Student: The target is a eukaryotic iron-binding zinc finger CDGSH type domain-containing protein, with this sequence: MSVVVRAGQINAEIKKDVDKVVDMLKAEDLPKKAVFCRCWKSKKFPYCDGAHAKHNTETGDNVGPLIVEKAA

The starting design is an antibody Fv, numbered sequentially along each chain: VH: QVQLVQSGPEVKKPGASVKVSCKASGYSFTFYAISWVRQAPGQGLEWLGWILPYNGNTNYAQKFQGRVTMTTDTSTSTASMELRSLRSDDTAVYYCARKGFDFDEDDVDSFYYWFDPWGQGTLVTVSS VL: DIQMTQSPVSLSASVGDRVTITCRASQSKYSTRNWYQQKPGRAPKLLIYYTSKLATGGPSRFSGRGSETEFSLTISSLQPEDFATYYCQQIDEESSTFGQGTKLEIK

Co-folded model of the target and the binder:
Amino acid sequence: MSVVVRAGQINAEIKKDVDKVVDMLKAEDLPKKAVFCRCWKSKKFPYCDGAHAKHNTETGDNVGPLIVEKAA
Amino acid sequence: QVQLVQSGPEVKKPGASVKVSCKASGYSFTFYAISWVRQAPGQGLEWLGWILPYNGNTNYAQKFQGRVTMTTDTSTSTASMELRSLRSDDTAVYYCARKGFDFDEDDVDSFYYWFDPWGQGTLVTVSS
Amino acid sequence: DIQMTQSPVSLSASVGDRVTITCRASQSKYSTRNWYQQKPGRAPKLLIYYTSKLATGGPSRFSGRGSETEFSLTISSLQPEDFATYYCQQIDEESSTFGQGTKLEIK
Repeated sequence: MSVVVRAGQINAEIKKDVDKVVDMLKAEDLPKKAVFCRCWKSKKFPYCDGAHAKHNTETGDNVGPLIVEKAA
Repeated sequence: QVQLVQSGPEVKKPGASVKVSCKASGYSFTFYAISWVRQAPGQGLEWLGWILPYNGNTNYAQKFQGRVTMTTDTSTSTASMELRSLRSDDTAVYYCARKGFDFDEDDVDSFYYWFDPWGQGTLVTVSS
Repeated sequence: DIQMTQSPVSLSASVGDRVTITCRASQSKYSTRNWYQQKPGRAPKLLIYYTSKLATGGPSRFSGRGSETEFSLTISSLQPEDFATYYCQQIDEESSTFGQGTKLEIK
């Protein structure tokens, strides 16, 4: 399997026009079950959109989202 | 209740622009993309694109790239779609819809999507 | 974009009939297959999502199934309120495609 490597970059795609990609969220603005990207490929970044599934299939990786559930 | 309420009907001349708005309530507005879909009289559904309110990211259908702009205002929970350089074949009802999603608890790679709810629709008529 | 063919374009049927509407498209590993019902003058309404899941509040007479090359919507016993236009959809994280629609009319 060939691996595409971009000079040690973890983030190849998201907001490459800023110095650092930082997201600050308020807990009250989230749904009860919030799902966050850990693959750096989501079109809804920082939220998960399932892009990790295609990445895993293509590369043999095991990336999944971060799931945050609010207390009742 | 999760609700999308759209702005009223518009009548425009060819060459003009139109802006349709969609006010959301009852859910985490910034968390879900809003999609726009249109339907010409007697015709089927045609997807225009989506916008994520959190950061303004968009993805437009290729047919509308360059003519459509989608925006959101998170302080009012409102999404808007502007279509420029109108032609008579842009006459249609324009819908907003929330792009919902979920996944199987046993397989987080199994994401799936749907549109629910939909706004009530906004008729845009383009005529001389 | 995925090419989709929905059939039939229109269908006449009687109350109590079993009807099936089919959408042909190659299944993408990452796409979802849904069905929407639209009555005249109304917005589309989600009916079936993820091939076979019934939308909340939907009548149990509606069911869906799929294979690699097609997916279908079945109404087991047609009711007067089911006369409408039905649209299939394939959707993924990036985009959406709708079938051309099937108008279901009373015979």

How does it sit on the target?

Tutor: Every structure and outcome here is predicted by computation, and none is measured. Heavy Phe31 rests against target Pro31, Ala34 and Tyr47, while heavy Leu52 and Tyr54 also meet that tyrosine. CDR-H3 reaches target Val35, Ile67 and the stretch around Asp49 and His52. Light Tyr30 lies along the target helix carrying Ala53, Lys54 and Thr57.

Student: What happens with heavy p.Phe31Leu, in CDR-H1?

Tutor: This candidate comes out far behind in the prediction. The model cannot place it reliably, so its contacts are unknown. Leucine may lack the reach and flat surface with which phenylalanine spans target Pro31, Ala34 and Tyr47. The starting design remains the parent sequence, on which the next candidate is built.

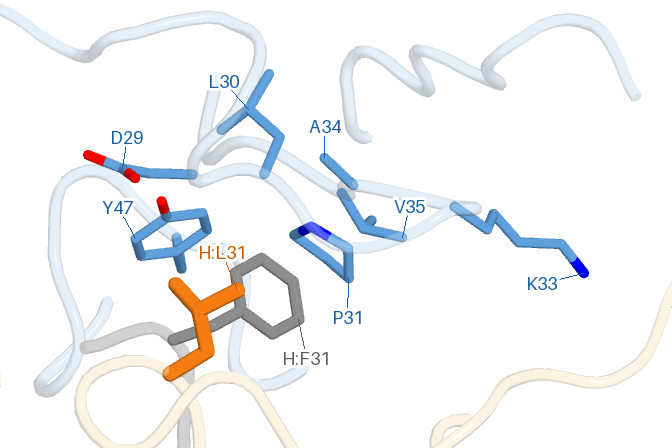
Heavy p.Phe31Leu near target Pro31, Ala34 and Tyr47, with the old side chain gray, the new one orange and target residues blue. These views use one predicted model apiece and draw its polar contacts as dashes; the text counts only contacts that most of the models share.

Student: And heavy p.Ala33Asp/p.Lys99Tyr, in CDR-H1 and CDR-H3?

Tutor: The pair comes out ahead in the prediction and becomes the parent sequence. Neither old residue has a steady contact. Now heavy Asp33 forms a salt bridge with target Lys44, which heavy Tyr99 grazes and heavy Trp50 also meets. Adding an acid and removing a positive charge plausibly both suit that lysine, but their contributions cannot be separated.

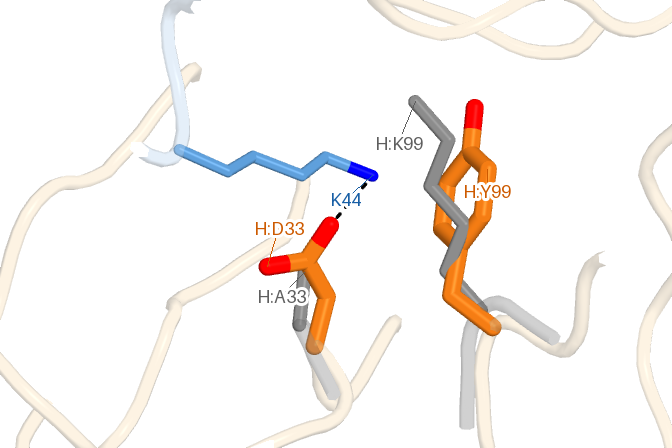
Heavy p.Ala33Asp/p.Lys99Tyr with target Lys44.

Student: What about heavy p.Leu52Trp, in CDR-H2?

Tutor: By the model, it is less likely to bind, so leucine stays. Tryptophan keeps the contacts with target Lys44 and Tyr47 and adds Phe45, but heavy Asn55 loses its hydrogen bond to that phenylalanine's backbone. The larger ring may displace its neighbours.

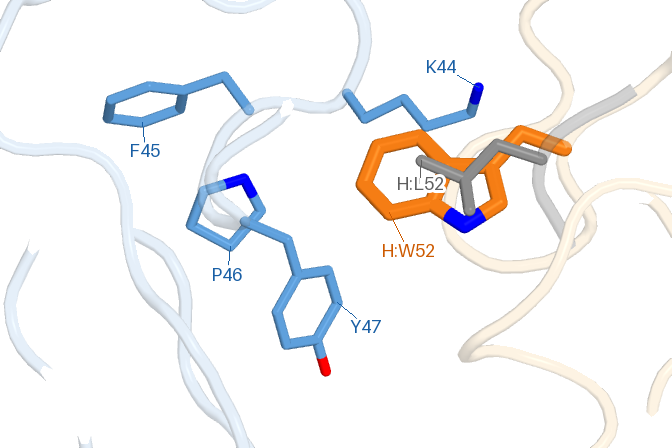
Heavy p.Leu52Trp with target Lys44, Phe45 and Tyr47.

Student: How does heavy p.Ser28Asp, in CDR-H1, fare?

Tutor: It falls behind in the prediction and is dropped. Serine hydrogen-bonds to the backbone of target Asp29 and Leu30 and touches Pro31. Aspartate only brushes target Asp29, perhaps because the acids repel and a carboxylate cannot donate a hydrogen bond as a hydroxyl can.

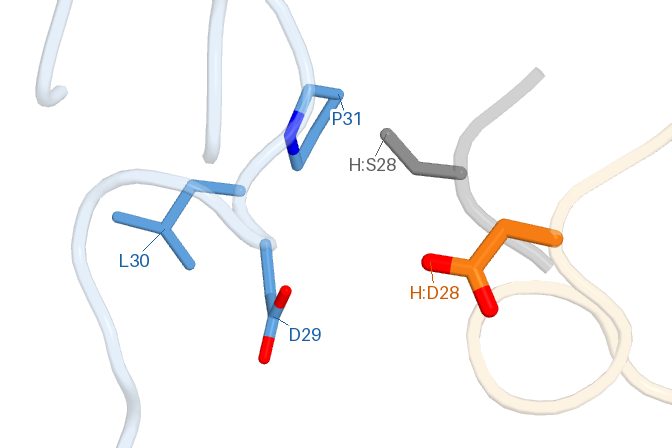
Heavy p.Ser28Asp with target Asp29, Leu30 and Pro31.

Student: And heavy p.Phe31Tyr?

Tutor: The prediction puts it far ahead, making it the new parent sequence. The ring still lies against target Pro31, Ala34 and Tyr47, while a packing contact with Val35 becomes a hydrogen bond to its backbone. The added hydroxyl probably anchors a ring that already fits.

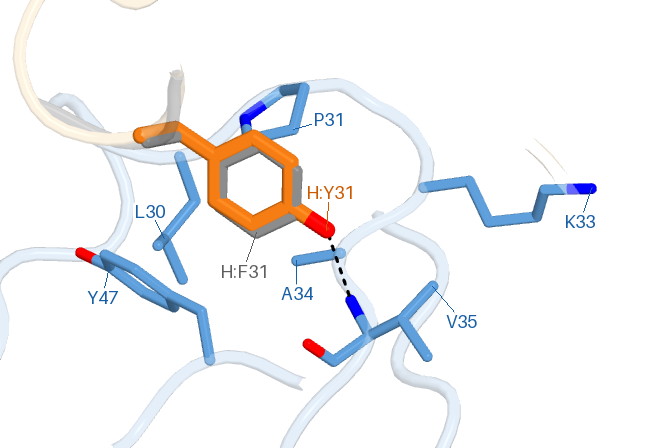
Heavy p.Phe31Tyr with target Pro31, Ala34, Val35 and Tyr47.

Student: What does heavy p.Tyr31Asp do?

Tutor: It makes binding far less likely, by the model, and tyrosine stays. Aspartate holds none of tyrosine's contacts, and heavy Ser28 also lets go of target Leu30 and Pro31. A short, charged side chain seems poorly suited to this largely nonpolar patch.

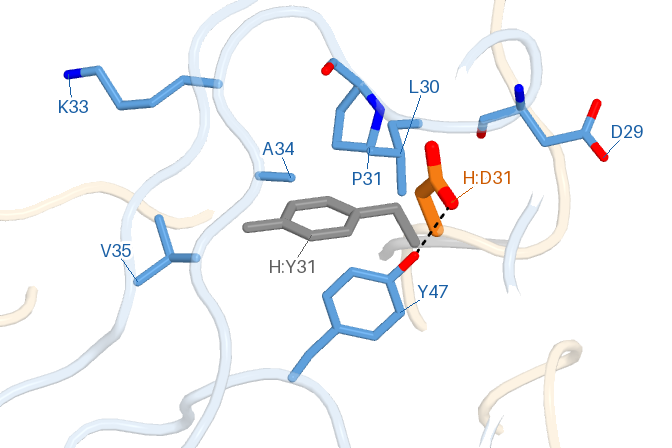
Heavy p.Tyr31Asp with target Pro31, Ala34, Val35 and Tyr47.

Student: What about light p.Glu93Asp, in CDR-L3?

Tutor: It comes out about level in the prediction and is not kept. Glutamate touches target Asp49 and hydrogen-bonds through its own backbone to target Lys44. Aspartate loses both interactions and still sits near the like charge of Asp49, which suggests those interactions contribute little.

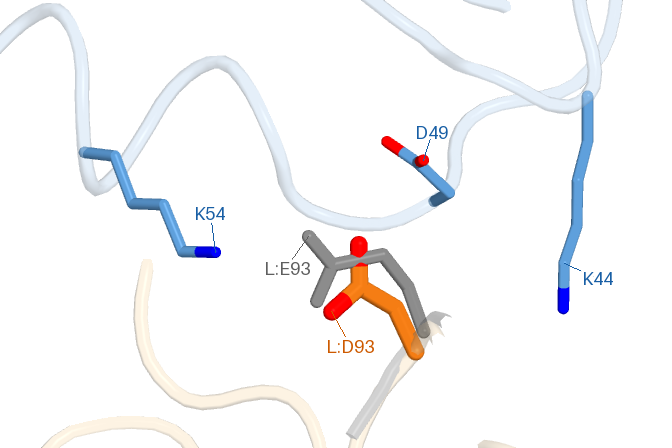
Light p.Glu93Asp with target Lys44, Asp49 and Lys54.

Student: And heavy p.Ser28Trp/p.Tyr31Phe?

Tutor: That candidate lands far behind in the prediction, leaving the parent sequence unchanged. Heavy Trp28 keeps serine's contacts with target Leu30 and Pro31 and adds Asp29, but heavy Phe31 lacks the bond to target Val35. Reversing the earlier tyrosine gain could account for the drop, so tryptophan's own effect is unclear.

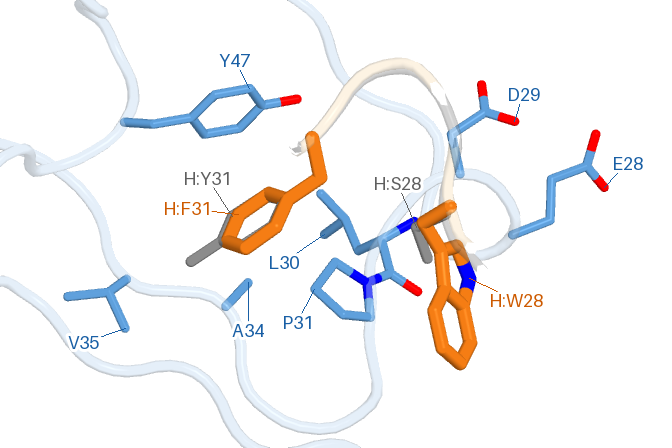
Heavy p.Ser28Trp/p.Tyr31Phe with target Asp29, Leu30, Pro31 and Val35.

Student: How about light p.Glu93Tyr?

Tutor: By the model, it is about as likely to bind, so glutamate stays. Tyrosine leans on target Lys43 and Asp49 and removes the pairing of like charges. However, the backbone bond to target Lys44 disappears, as does the bond from light Tyr30 to target Thr57. Gains and losses may cancel.

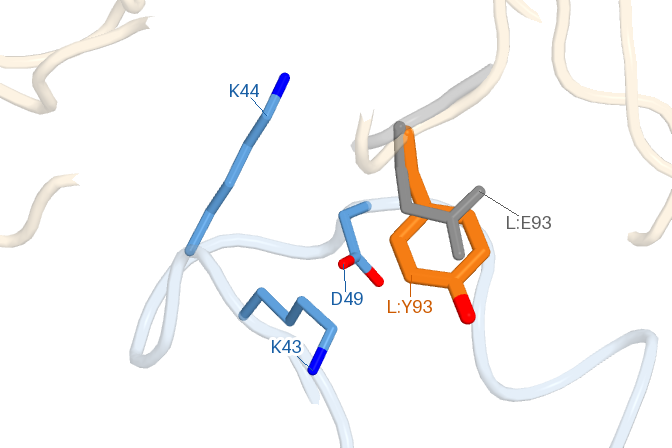
Light p.Glu93Tyr with target Lys43, Lys44 and Asp49.

Student: What happens with heavy p.Tyr31Arg?

Tutor: It comes out behind in the prediction and is set aside. Arginine reaches target Pro31 and Tyr47 but loses Ala34 and the bond to Val35. Its long chain and flat, polar tip may partly imitate tyrosine, which would explain a smaller setback than with aspartate.

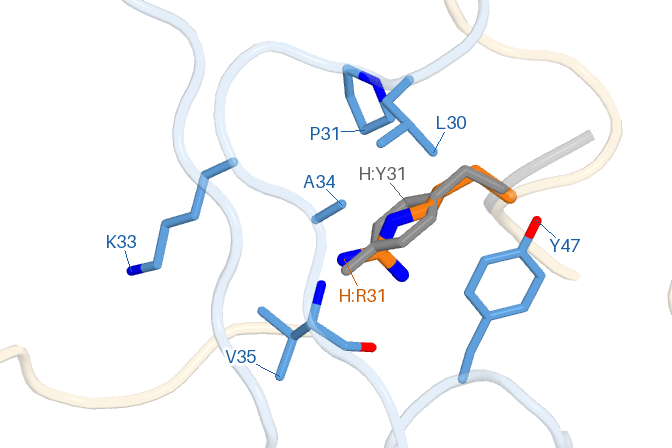
Heavy p.Tyr31Arg with target Pro31, Ala34, Val35 and Tyr47.

Student: And heavy p.Asn57Lys, in CDR-H2?

Tutor: The prediction is about level, and asparagine stays. Where asparagine only skims target Lys43, lysine lies against it and hydrogen-bonds to its backbone. Bringing positive charges together may offset the added contact.

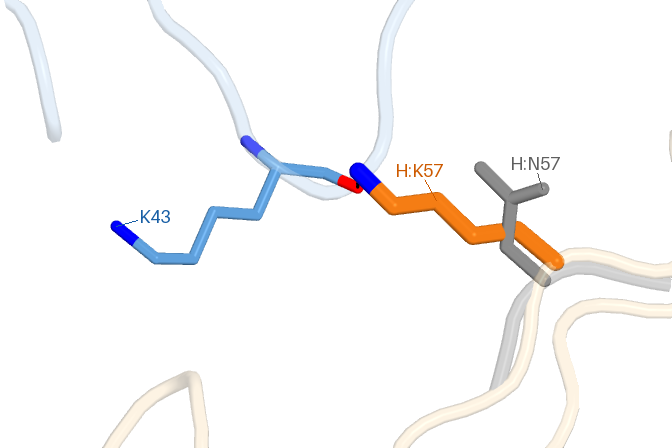
Heavy p.Asn57Lys with target Lys43.

Student: What about heavy p.Tyr113Arg, in CDR-H3?

Tutor: This candidate is more likely to bind, by the model, and becomes the parent sequence. Both side chains hydrogen-bond to the backbone of target Asp49, but arginine's positive charge may better suit that acidic spot. Elsewhere, heavy Tyr99 gains a hydrogen bond to target Lys44 as light Glu93 loses its own, heavy Tyr32 meets target Pro31, and heavy Trp50 meets target Lys43. The benefit could therefore be partly indirect.

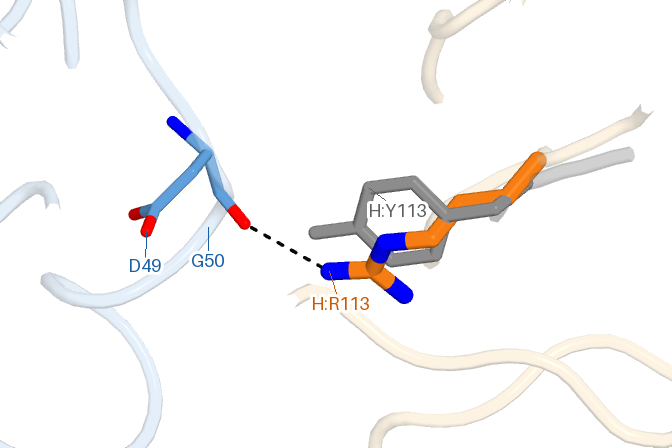
Heavy p.Tyr113Arg with target Asp49 and Gly50.

Student: How does heavy p.Asn57Lys fare on this parent sequence?

Tutor: Again it comes out about level in the prediction and is not kept. Lysine turns a faint touch on target Lys43 into packing and a backbone hydrogen bond, but nearby heavy Asn55 loses its bond to target Phe45, possibly an even trade.

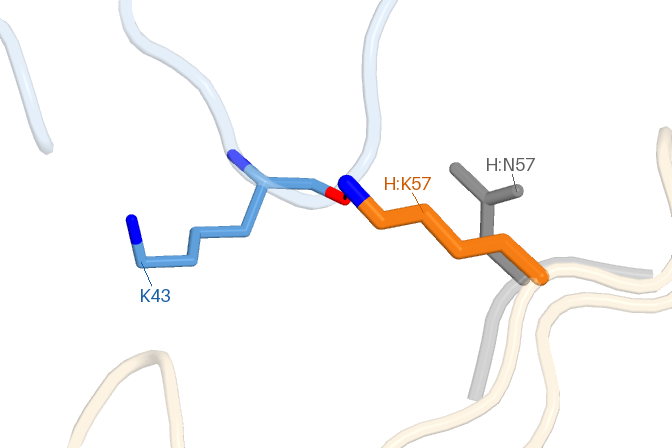
Heavy p.Asn57Lys beside target Lys43.

Student: And heavy p.Gly100Asn, in CDR-H3?

Tutor: Binding is about as likely, by the model, so glycine remains. Neither residue holds the target steadily. The loop's contacts shuffle without evident benefit: heavy Phe101 moves from target Cys48 and Asp49 to Val35, and heavy Asp109 switches its hydrogen bond from target His52 to Asn56.

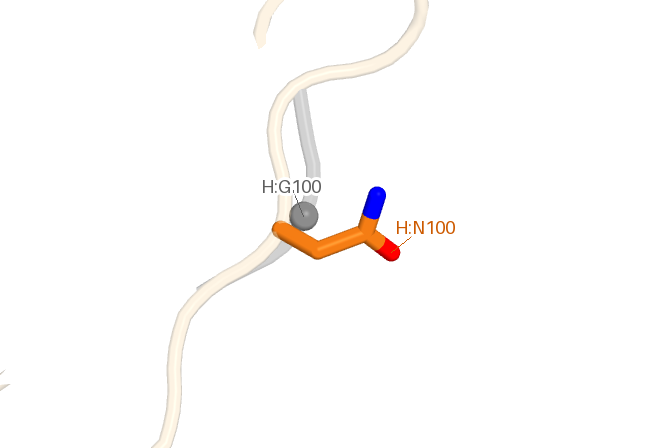
Heavy p.Gly100Asn, with no target residue close enough to be drawn.

Student: What about heavy p.Thr30Phe/p.Asp102Tyr, in CDR-H1 and CDR-H3?

Tutor: Together they come out behind in the prediction, and neither is kept. Heavy Phe30 rests on target Asp29, which threonine only grazes. Heavy Tyr102 gives up aspartate's salt bridge to target Lys33 and finds no steady partner. That loss is a plausible cause, though neither mutation is seen alone.

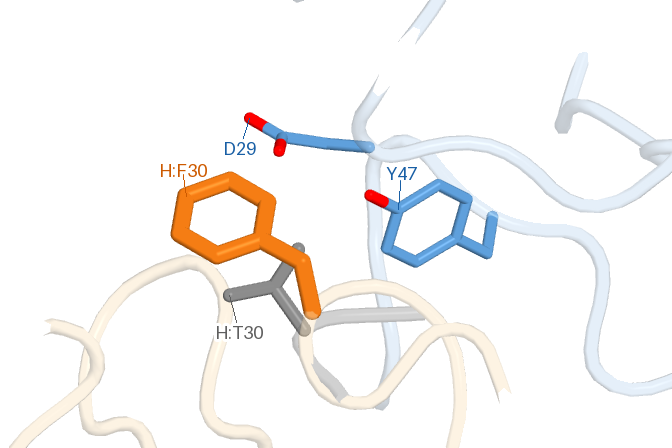
Heavy p.Thr30Phe with target Asp29 and Tyr47.

Student: And heavy p.Asn57Lys/light p.Ser95His, the latter in CDR-L3?

Tutor: The prediction leaves this candidate about level with the parent sequence, which stands. Heavy Lys57 again engages target Lys43 while heavy Asn55 loses its bond. Neither serine nor histidine at light 95 makes a lasting contact.

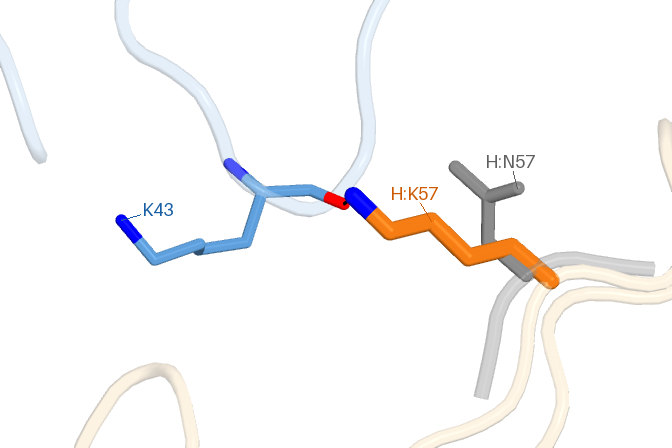
Heavy p.Asn57Lys near target Lys43.

Student: What about heavy p.Asn57Lys/p.Ser110Lys, which also alters CDR-H3?

Tutor: By the model, the chance of binding hardly moves, and neither mutation is carried forward. Heavy Lys57 bonds to the backbone of target Lys43, this time without packing against it. Heavy 110 has no steady target partner as serine or lysine.

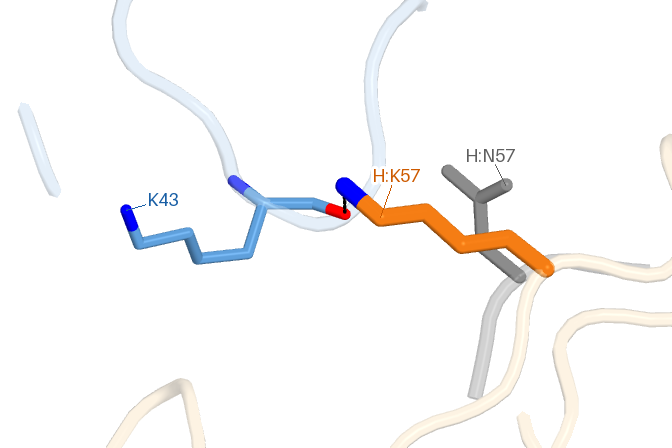
Heavy p.Asn57Lys alongside target Lys43.

Student: And heavy p.Asn57Lys/light p.Lys29Ile, the latter in CDR-L1?

Tutor: It too comes out about level in the prediction and is not adopted. Heavy Lys57 packs against and bonds to target Lys43, with the same loss at heavy Asn55. Light Ile29 gives up lysine's faint touch on target Thr57, apparently at little cost.

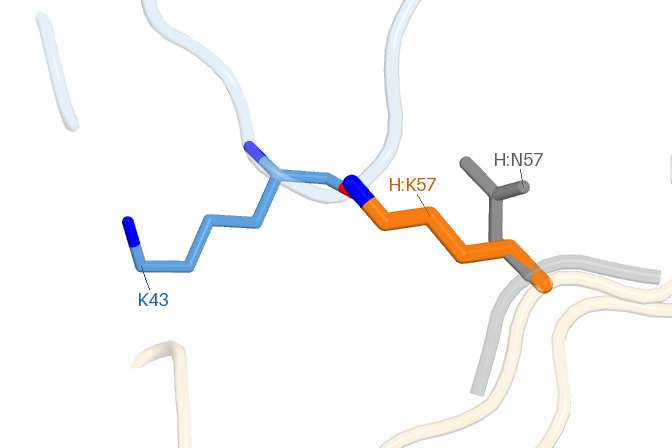
Heavy p.Asn57Lys shown with target Lys43.

Student: Which design is best overall?

Tutor: The one carrying heavy p.Phe31Tyr/p.Ala33Asp/p.Lys99Tyr/p.Tyr113Arg. It comes out far ahead of the start in the prediction, with a confidently modelled interface. Its sequence is: VH: QVQLVQSGPEVKKPGASVKVSCKASGYSFTYYDISWVRQAPGQGLEWLGWILPYNGNTNYAQKFQGRVTMTTDTSTSTASMELRSLRSDDTAVYYCARYGFDFDEDDVDSFYRWFDPWGQGTLVTVSS VL: DIQMTQSPVSLSASVGDRVTITCRASQSKYSTRNWYQQKPGRAPKLLIYYTSKLATGGPSRFSGRGSETEFSLTISSLQPEDFATYYCQQIDEESSTFGQGTKLEIK

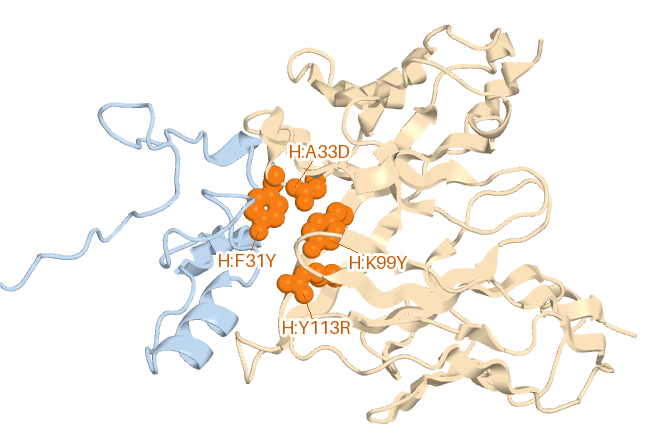
The whole final complex, with the target pale blue, the binder pale orange and side chains that differ from the start as orange spheres.

Student: So what does this target want from a binder?

Tutor: Most clearly, the predictions favor tyrosine at heavy 31, covering target Pro31, Ala34 and Tyr47 while bonding to the Val35 backbone. They favor heavy Asp33 and Tyr99 together around target Lys44, and arginine at heavy 113 beside target Asp49. Serine suits heavy 28, leucine suits heavy 52, and an acid at heavy 102 is probably worth keeping for target Lys33.

Aromatic residues carry much of the remaining modelled interface, though no mutation tests them: heavy Tyr54 by target Asp23 and Tyr47, heavy Phe103 on target Val35 and Ile67, and heavy Phe111 and light Tyr30 around target Ala53.

The predictions argue against replacing heavy Tyr31, placing an acid at heavy 28 beside target Asp29, or enlarging heavy 52 to tryptophan. They are largely indifferent to the changes at heavy 57 and light 93, so an added contact should be weighed against its charge and whatever its neighbours lose.